Client: The target is ribosome maturation factor RimP: MKLRDDFLQELNAVLGQAKQQVCVSDGLRIVKCQVLQCDPLGAAVRDLVLETVELAAADIAKLETASKSLCGRVTYLLEPISPIEIDSTGCVVQMRSSPPHKDDNGLKYYELTLRQGGSVSLVRYEKQPGNSRLPVPATLTHEVLGRLVEDFSVAVDEVLSS

The starting nanobody is: EVQLLESGGGEVQPGGSLRLSCAASGFTFGYFWMSWYRQAPGKQREWVSTINYVGIAAYAESVKGRFTISRDNAKNTLYLQMSSLRAEDTAVYYCAAWMPFQHPSRNGPDRFRRYWGQGTLVTVKP

Folding the sequences together gives this model.
């Protein structure tokens, strides 16, 4: 897949560098994230997102169907992902780790979002008792990041073909 | 404070042309995706066109080939060039500004917000 391969090439281009933004495009879809650290084993990233005007007319029923498929494909995050909220007014589906990861500092979980207009995104959150949740870096292998890019593209394709 | 101010609406004969403008302020225009929507009397608001921050555009099938969306980031202005107008194009046209993804420094519904203008009326005489 050209978009995934281009993204992985840009990750390799920032090996050993901190606080870089990676952004690739096929002329229609844009994939970007903030790379906080990157070495040959993996990267600490924020805000992995695929953006496309192709979803401009998508409706919530198509987004819901594609979100269920996306949750079934994204099995490599070591936390099962499920849809948790459908917002018909905003035309967006939110998906989260279910259950969230629990450790001594509270809960951590991924939140994926499929939104009309449109975008598919992944953010990692940390929630400590008594505090508002905070976005935190996701530390992922290059392979997992490449799989996410591919599966985000597939989710867009499924909205369009349904 | 985000403000979107549409202009350029009016009456036109079938087959005529109009150019709509939307002046934007209160945000960094070059980071936002911009859209036109329209609402005919008694109908739901419908999407017309979107242009992202790098200039890639999409159109509703009903306007493809007749309408052209564009933006001038130096002037913080969105445009819709409408040609070959038909009676069914009669509607209030709305400018919208939004980001397909906003950094989640905040939680809750505001991260999905679209900002709307007040609208400009386009009437295509029968």
């Amino acid at each position: 897949m050209k978009l995934r391969d281009d993204f992985l090439q840009e990750l390799n281009a920032v090996l050993g560098q901190a606080k870089q933004q990676v952004c690739v495009s096929d002329g229609l879809r844009i994939v970007k994230c903030q790379v906080l650290q990157c070495d040959p084993l993996g990267a600490a990233v924020r805000d992995l997102v695929l953006e496309t005007v192709e979803l401009a007319a998508a409706d919530i029923a198509k987004l819901e169907t594609a979100s269920k498929s996306l949750c079934g494909r994204v099995t490599y995050l070591l936390e099962p992902i499920s849809p948790i909220e459908i917002d018909s007014t905003g035309c967006v589906v939110q998906m989260r780790s279910s259950p969230p990861h629990k450790d001594d500092n509270g809960l951590k979980y991924y939140e994926l979002t499929l939104r009309q207009g449109g975008s598919v995104s992944l953010v990692r959150y940390e929630k400590q008792p008594g505090n508002s949740r905070l976005p935190v870096p996701a530390t992922l292998t290059h392979e997992v990041l490449g799989r996410l890019v591919e599966d985000f593209s597939v989710a867009v394709d499924e909205v369009l073909s349904s | 404070e985000v403000q979107l101010l549409e202009s350029g609406g009016g009456e036109v004969q079938p087959g005529g042309s109009l150019r709509l403008s939307c002046a934007a302020s209160g945000f960094t225009f070059g980071y936002f995706w911009m859209s036109w929507y329209r609402q005919a009397p008694g109908k739901q608001r419908e999407w017309v066109s979107t242009i992202n921050y790098v200039g890639i555009a999409a159109y509703a099938e009903s306007v493809k080939g007749r309408f052209t969306i564009s933006r001038d980031n130096a002037k913080n202005t969105l445009y819709l060039q409408m040609s070959s107008l038909r009676a069914e194009d009669t509607a209030v046209y709305y400018c919208a500004a939004w980001m397909p993804f906003q950094h989640p420094s905040r939680n809750g519904p505001d991260r999905f917000r679209r900002y709307w203008g007040q609208g400009t009326l386009v009437t295509v005489k029968p």

Consultant: Every structure and binding effect discussed here comes from computed models of the complex, not from measurement.

Client: Numbering each chain sequentially, what does the nanobody variant Val54Ile/Pro100Asp do?

Consultant: Predicted affinity is far lower. In the parent, Val54 in CDR2 grazes target Ile30, while Pro100 in CDR3 rests against target Glu51 and hydrogen-bonds through its backbone to target Ser119. The variant has no reliable pose. Aspartate may repel that glutamate, but either replacement could be responsible.

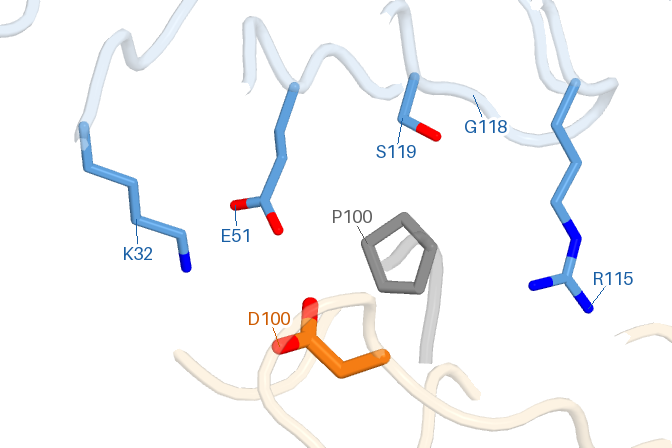
Pro100Asp is shown with the old side chain gray, the new one orange, and target residues including Glu51 and Ser119 blue. Each close-up shows one of several predicted models, with close polar atoms joined by dashes; some don't hold up in repeat predictions, and the text doesn't count them.

Client: What about Tyr53Lys/Pro100Asn?

Consultant: It scores far below the parent and cannot be placed with confidence. Tyr53 in CDR2 normally contacts target Ile30 and hydrogen-bonds to target Lys32 and Glu51. Lysine removes that ring and may repel the target's lysine, while asparagine gives up proline's backbone restraint.

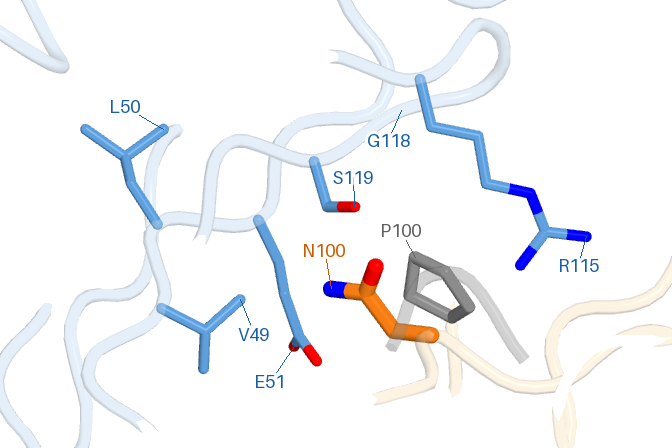
Pro100Asn is overlaid on the parent's pose near target Glu51 and Ser119.

Client: And Asp110Pro, in CDR3?

Consultant: Predicted binding is improved, making this the new parent. Aspartate has no steady target contact, whereas proline brushes target Arg115 and Tyr125. Binder Met99 and Phe112 lose backbone hydrogen bonds to that arginine, but binder Arg114 also stops sitting close to it. Reduced charge repulsion or a stiffer loop may outweigh the lost bonds.

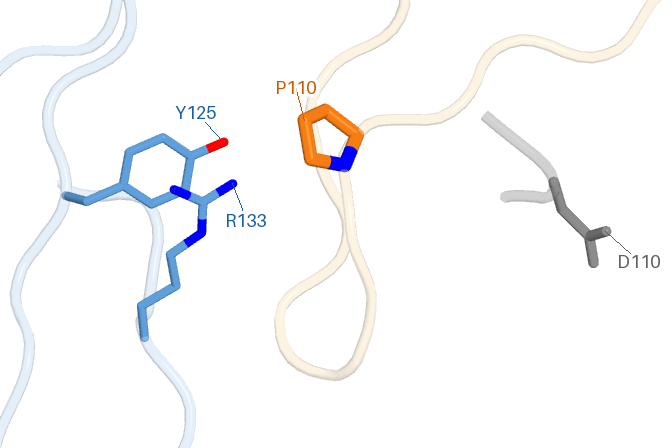
Asp110Pro appears near target Tyr125 and Arg133, with the old binder overlaid on the new pose.

Client: How does Ile56Gly/Pro110Ala compare?

Consultant: It comes out ahead in the prediction and becomes the parent. Ile56 in CDR2 lies against target Gly27 and Leu28; glycine only skims them and target Val53. Ala110 has no steady contact. However, binder Asn52 gains a hydrogen bond to the target's Gly27 backbone and contact with its Ile30, and binder Val54 now meets that glycine too. Less bulk may let CDR2 settle closer, though neither replacement is tested alone.

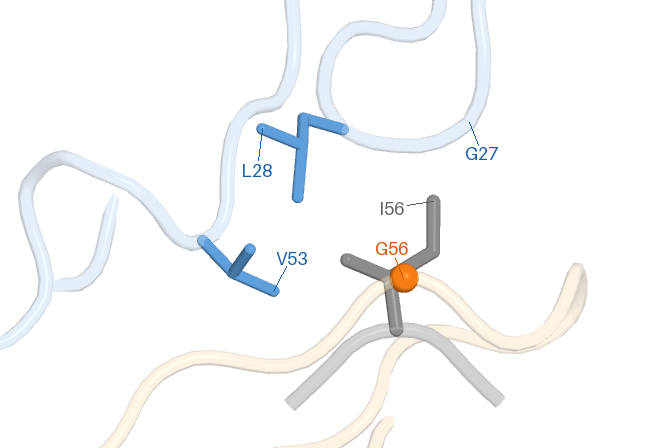
Ile56Gly is shown beside target Gly27, Leu28 and Val53.

Client: What happens with Pro100His?

Consultant: It is predicted to bind far more weakly, with no dependable pose. This isolates position 100, suggesting that proline's compact shape or constrained backbone suits the site at target Glu51 and Ser119.

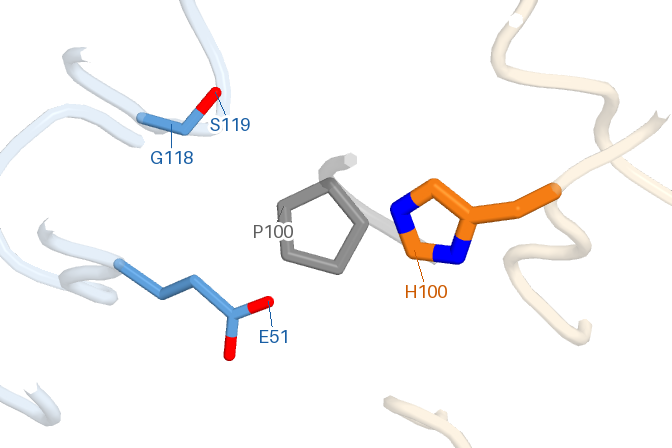
Pro100His is overlaid on the parent's pose beside target Glu51, Gly118 and Ser119.

Client: And Ala58Leu, in CDR2?

Consultant: Predicted binding is sharply reduced. Alanine's methyl group sits against target Val53. Leucine may be too large there, although the model is too uncertain to show its contacts.

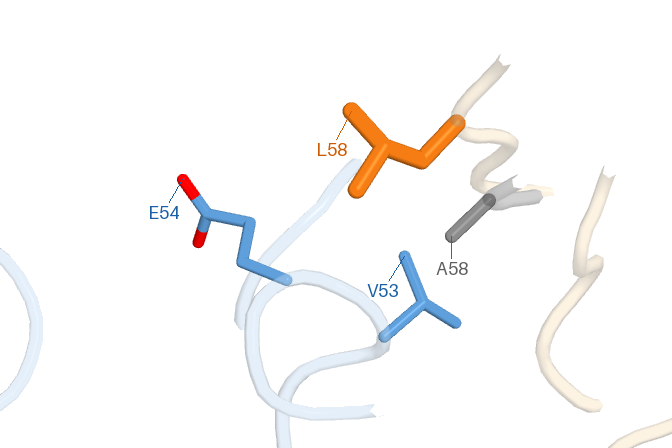
Ala58Leu appears with target Val53 and Glu54.

Client: How does Tyr53Phe/Pro100Val fare?

Consultant: It falls far behind in the prediction, without a convincing pose. Phenylalanine lacks the hydroxyl for hydrogen bonding to target Lys32 and Glu51, and valine lacks proline's backbone ring. Either loss could matter.

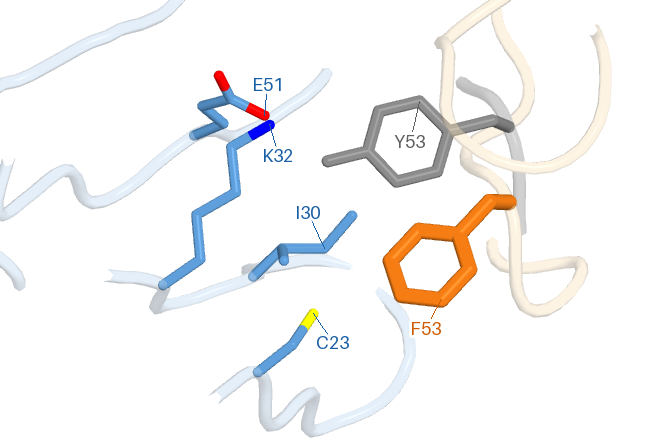
Tyr53Phe is shown near target Ile30, Lys32 and Glu51.

Client: What about Val54Phe/Ala58Trp?

Consultant: Predicted affinity is much lower. The parent's valine fits against target Gly27 and Ile30, and its alanine against target Val53. Two aromatic side chains may crowd this face of CDR2, but no trustworthy pose confirms it.

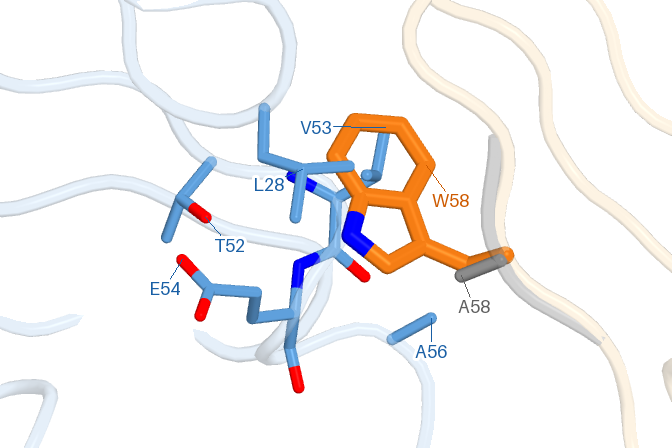
Ala58Trp is overlaid on the parent's pose near target Leu28, Val53 and Ala56.

Client: And Val54Ile/Pro104Trp?

Consultant: This scores far below the parent. Ile54 keeps valine's contacts with target Gly27 and Ile30. In CDR3, Pro104 lies on target Val123 and Tyr125, whereas tryptophan meets target Arg46 and Pro135. Binder Phe101 also loses target Val123, and binder His103 loses target Pro135. The larger ring may displace the loop, though isoleucine could contribute to the drop.

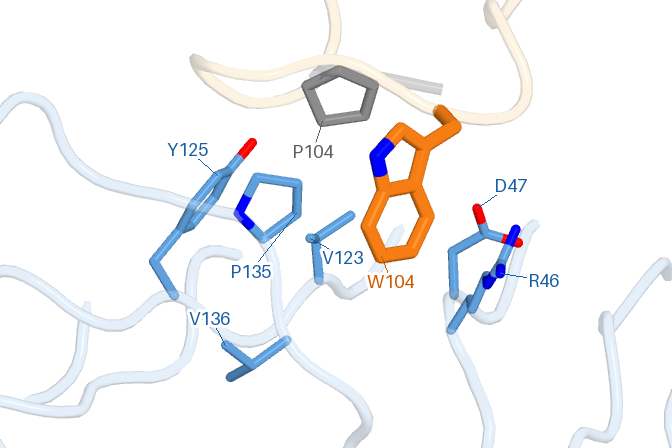
Pro104Trp appears among target Arg46, Val123, Tyr125 and Pro135.

Client: What does Trp98Leu do in CDR3?

Consultant: Predicted binding is greatly reduced, and the binder's placement becomes uncertain. Tryptophan covers target Gly117. Glycine leaves its backbone exposed, which may suit a flat ring better than branched leucine.

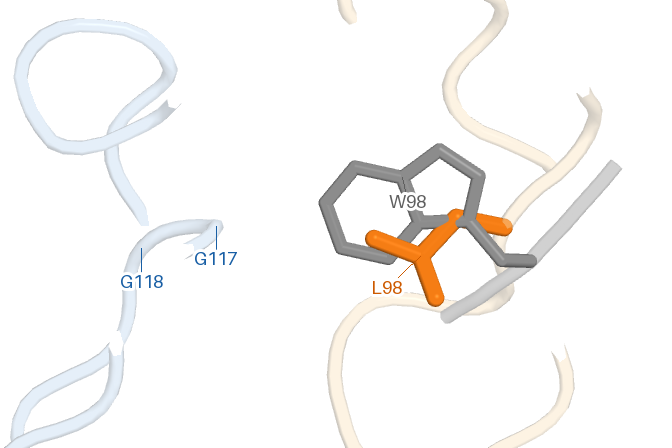
Trp98Leu is shown beside target Gly117 and Gly118.

Client: How about His103Asp/Phe112Pro, in the same loop?

Consultant: The pair is predicted to bind much more weakly. His103 hydrogen-bonds to target Asp47 and contacts target Pro135; aspartate holds no steady contact, perhaps because the two acids repel. Phe112 leans on target Arg115, whereas proline only grazes it and target Gly90 and Val92. Binder Pro104 also loses target Tyr125. Both replacements may contribute.

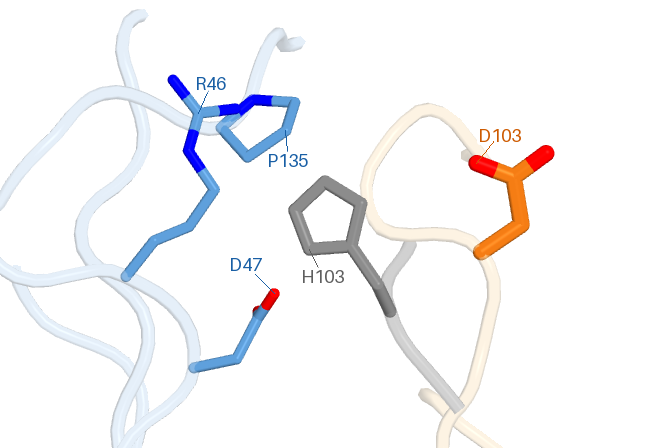
His103Asp appears near target Arg46, Asp47 and Pro135.

Client: And Ala57Val/Trp98Phe?

Consultant: Predicted affinity is far lower. Valine in CDR2 touches target Leu28 and Val53 as lightly as alanine does, and phenylalanine still covers target Gly117. Binder Val54 loses target Gly27, but the contacts do not readily explain so large a drop.

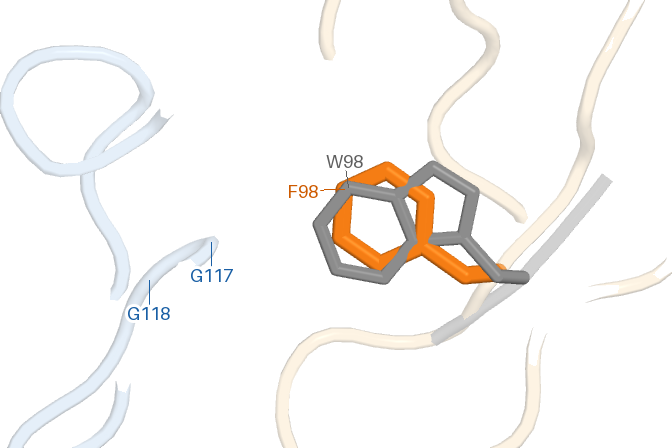
Trp98Phe is shown with target Gly117 and Gly118.

Client: What comes of Gly56Ala/Ala58Gly?

Consultant: It comes out far behind in the prediction, with no reliable placement. One replacement adds a methyl where glycine skims target Gly27, Leu28 and Val53; the other removes the methyl resting on that valine. Crowding, lost packing or altered backbone preferences could be responsible.

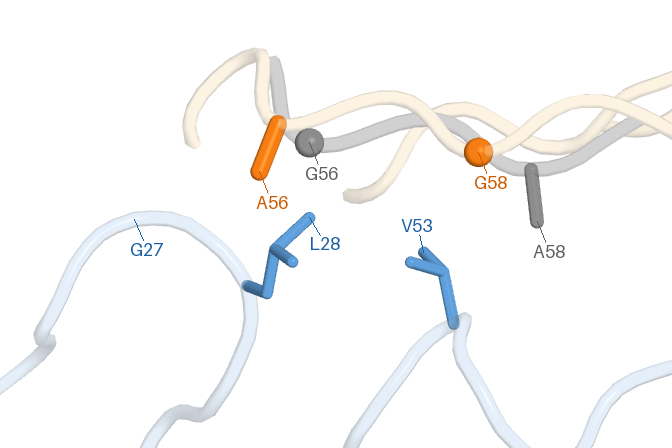
Gly56Ala/Ala58Gly appears beside target Gly27, Leu28 and Val53.

Client: What about Phe101Ser, in CDR3?

Consultant: It scores far below the parent, and its pose is unresolved. Phenylalanine spans target Asp47, Val49, Ser121 and Val123. Small, polar serine probably cannot cover that broad patch.

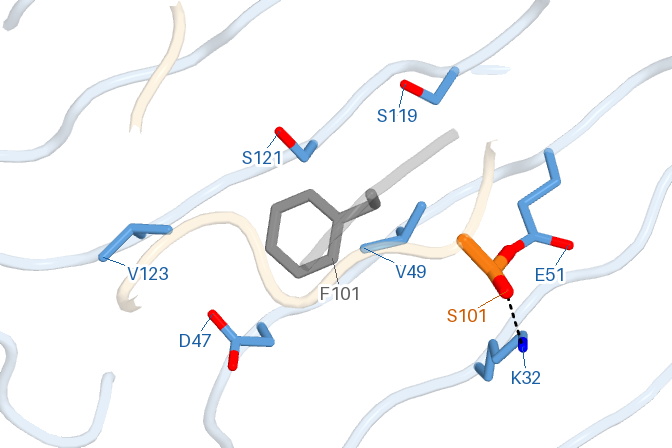
Phe101Ser is shown among target Asp47, Val49, Ser121 and Val123.

Client: And Asn52Val/Pro100Asp?

Consultant: Predicted binding is much reduced, with no credible pose. Asn52 in CDR2 contacts target Ile30 and Val53 and hydrogen-bonds to the target's Gly27 backbone, a bond valine's side chain cannot make. Aspartate again replaces the proline beside target Glu51, so the effects cannot be separated.

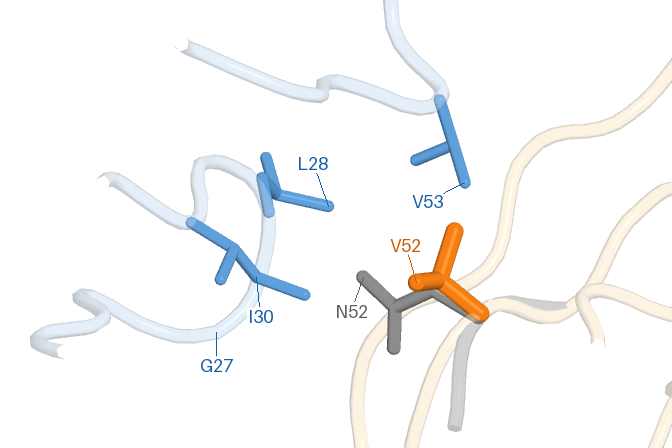
Asn52Val is overlaid on the parent's pose near target Gly27, Ile30 and Val53.

Client: How does Trp98Tyr/Phe112Tyr fare?

Consultant: It is predicted to bind more tightly and becomes the parent. Both rings preserve the earlier packing and add a hydrogen bond: Tyr98 to the backbone of target Gly117, and Tyr112 to target Arg115. Binder Thr50 also gains contact with target Ala56. Tyrosine's pairing of ring and hydroxyl plausibly suits these polar partners, but neither replacement can take sole credit.

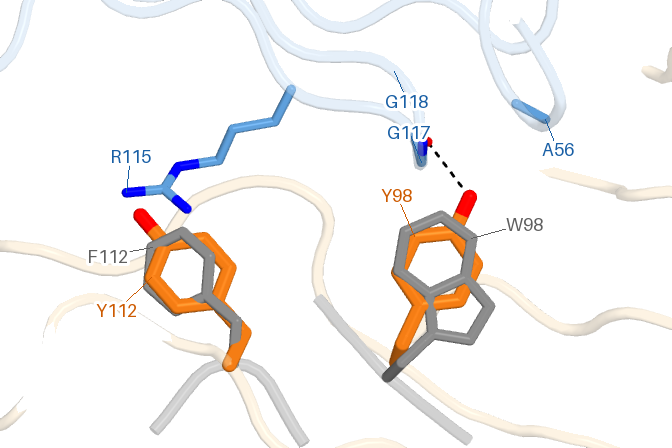
Trp98Tyr/Phe112Tyr appears with target Ala56, Arg115 and Gly117.

Client: Which design is best overall?

Consultant: That variant, with predicted affinity far above the start, carries Ile56Gly/Trp98Tyr/Asp110Ala/Phe112Tyr: EVQLLESGGGEVQPGGSLRLSCAASGFTFGYFWMSWYRQAPGKQREWVSTINYVGGAAYAESVKGRFTISRDNAKNTLYLQMSSLRAEDTAVYYCAAYMPFQHPSRNGPARYRRYWGQGTLVTVKP

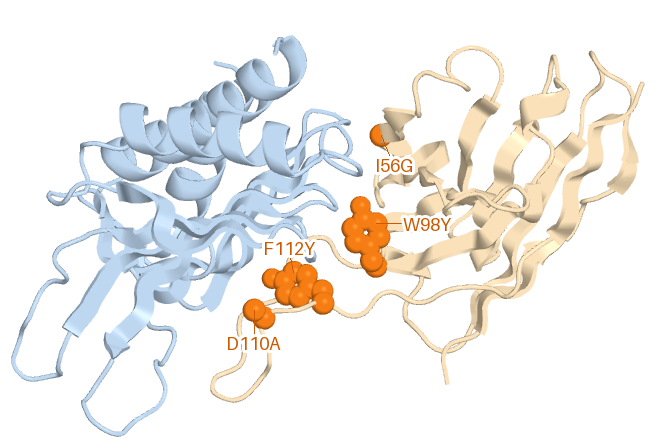
The final complex shows the target pale blue, the binder pale orange, and side chains differing from the start as orange spheres.

Client: What does this target want from a binder?

Consultant: In CDR3, the predictions favor Pro100 against target Glu51 and Ser119, and Phe101's broad ring across target Asp47, Val49 and Ser121. Single replacements support both. Paired changes favor tyrosines at 98 and 112, which pack against and hydrogen-bond to target Gly117 and Arg115. They also suggest keeping His103 by target Asp47 and compact Pro104 on target Val123 and Tyr125. Position 110 makes little contact, and the improved designs carry proline or alanine rather than aspartate.

In CDR2, the predictions favor a close fit: Gly56, Ala58 against target Val53, Asn52 bonding to target Gly27, and Tyr53 and Val54 on target Ile30. Binder Trp33 and Trp47 also support the modelled interface, but neither is varied.

They disfavor added bulk at 58, small or nonaromatic substitutes for the rings at 98 and 101, and replacing Pro100. More tentatively, they argue against acidic side chains facing target Asp47 or Glu51.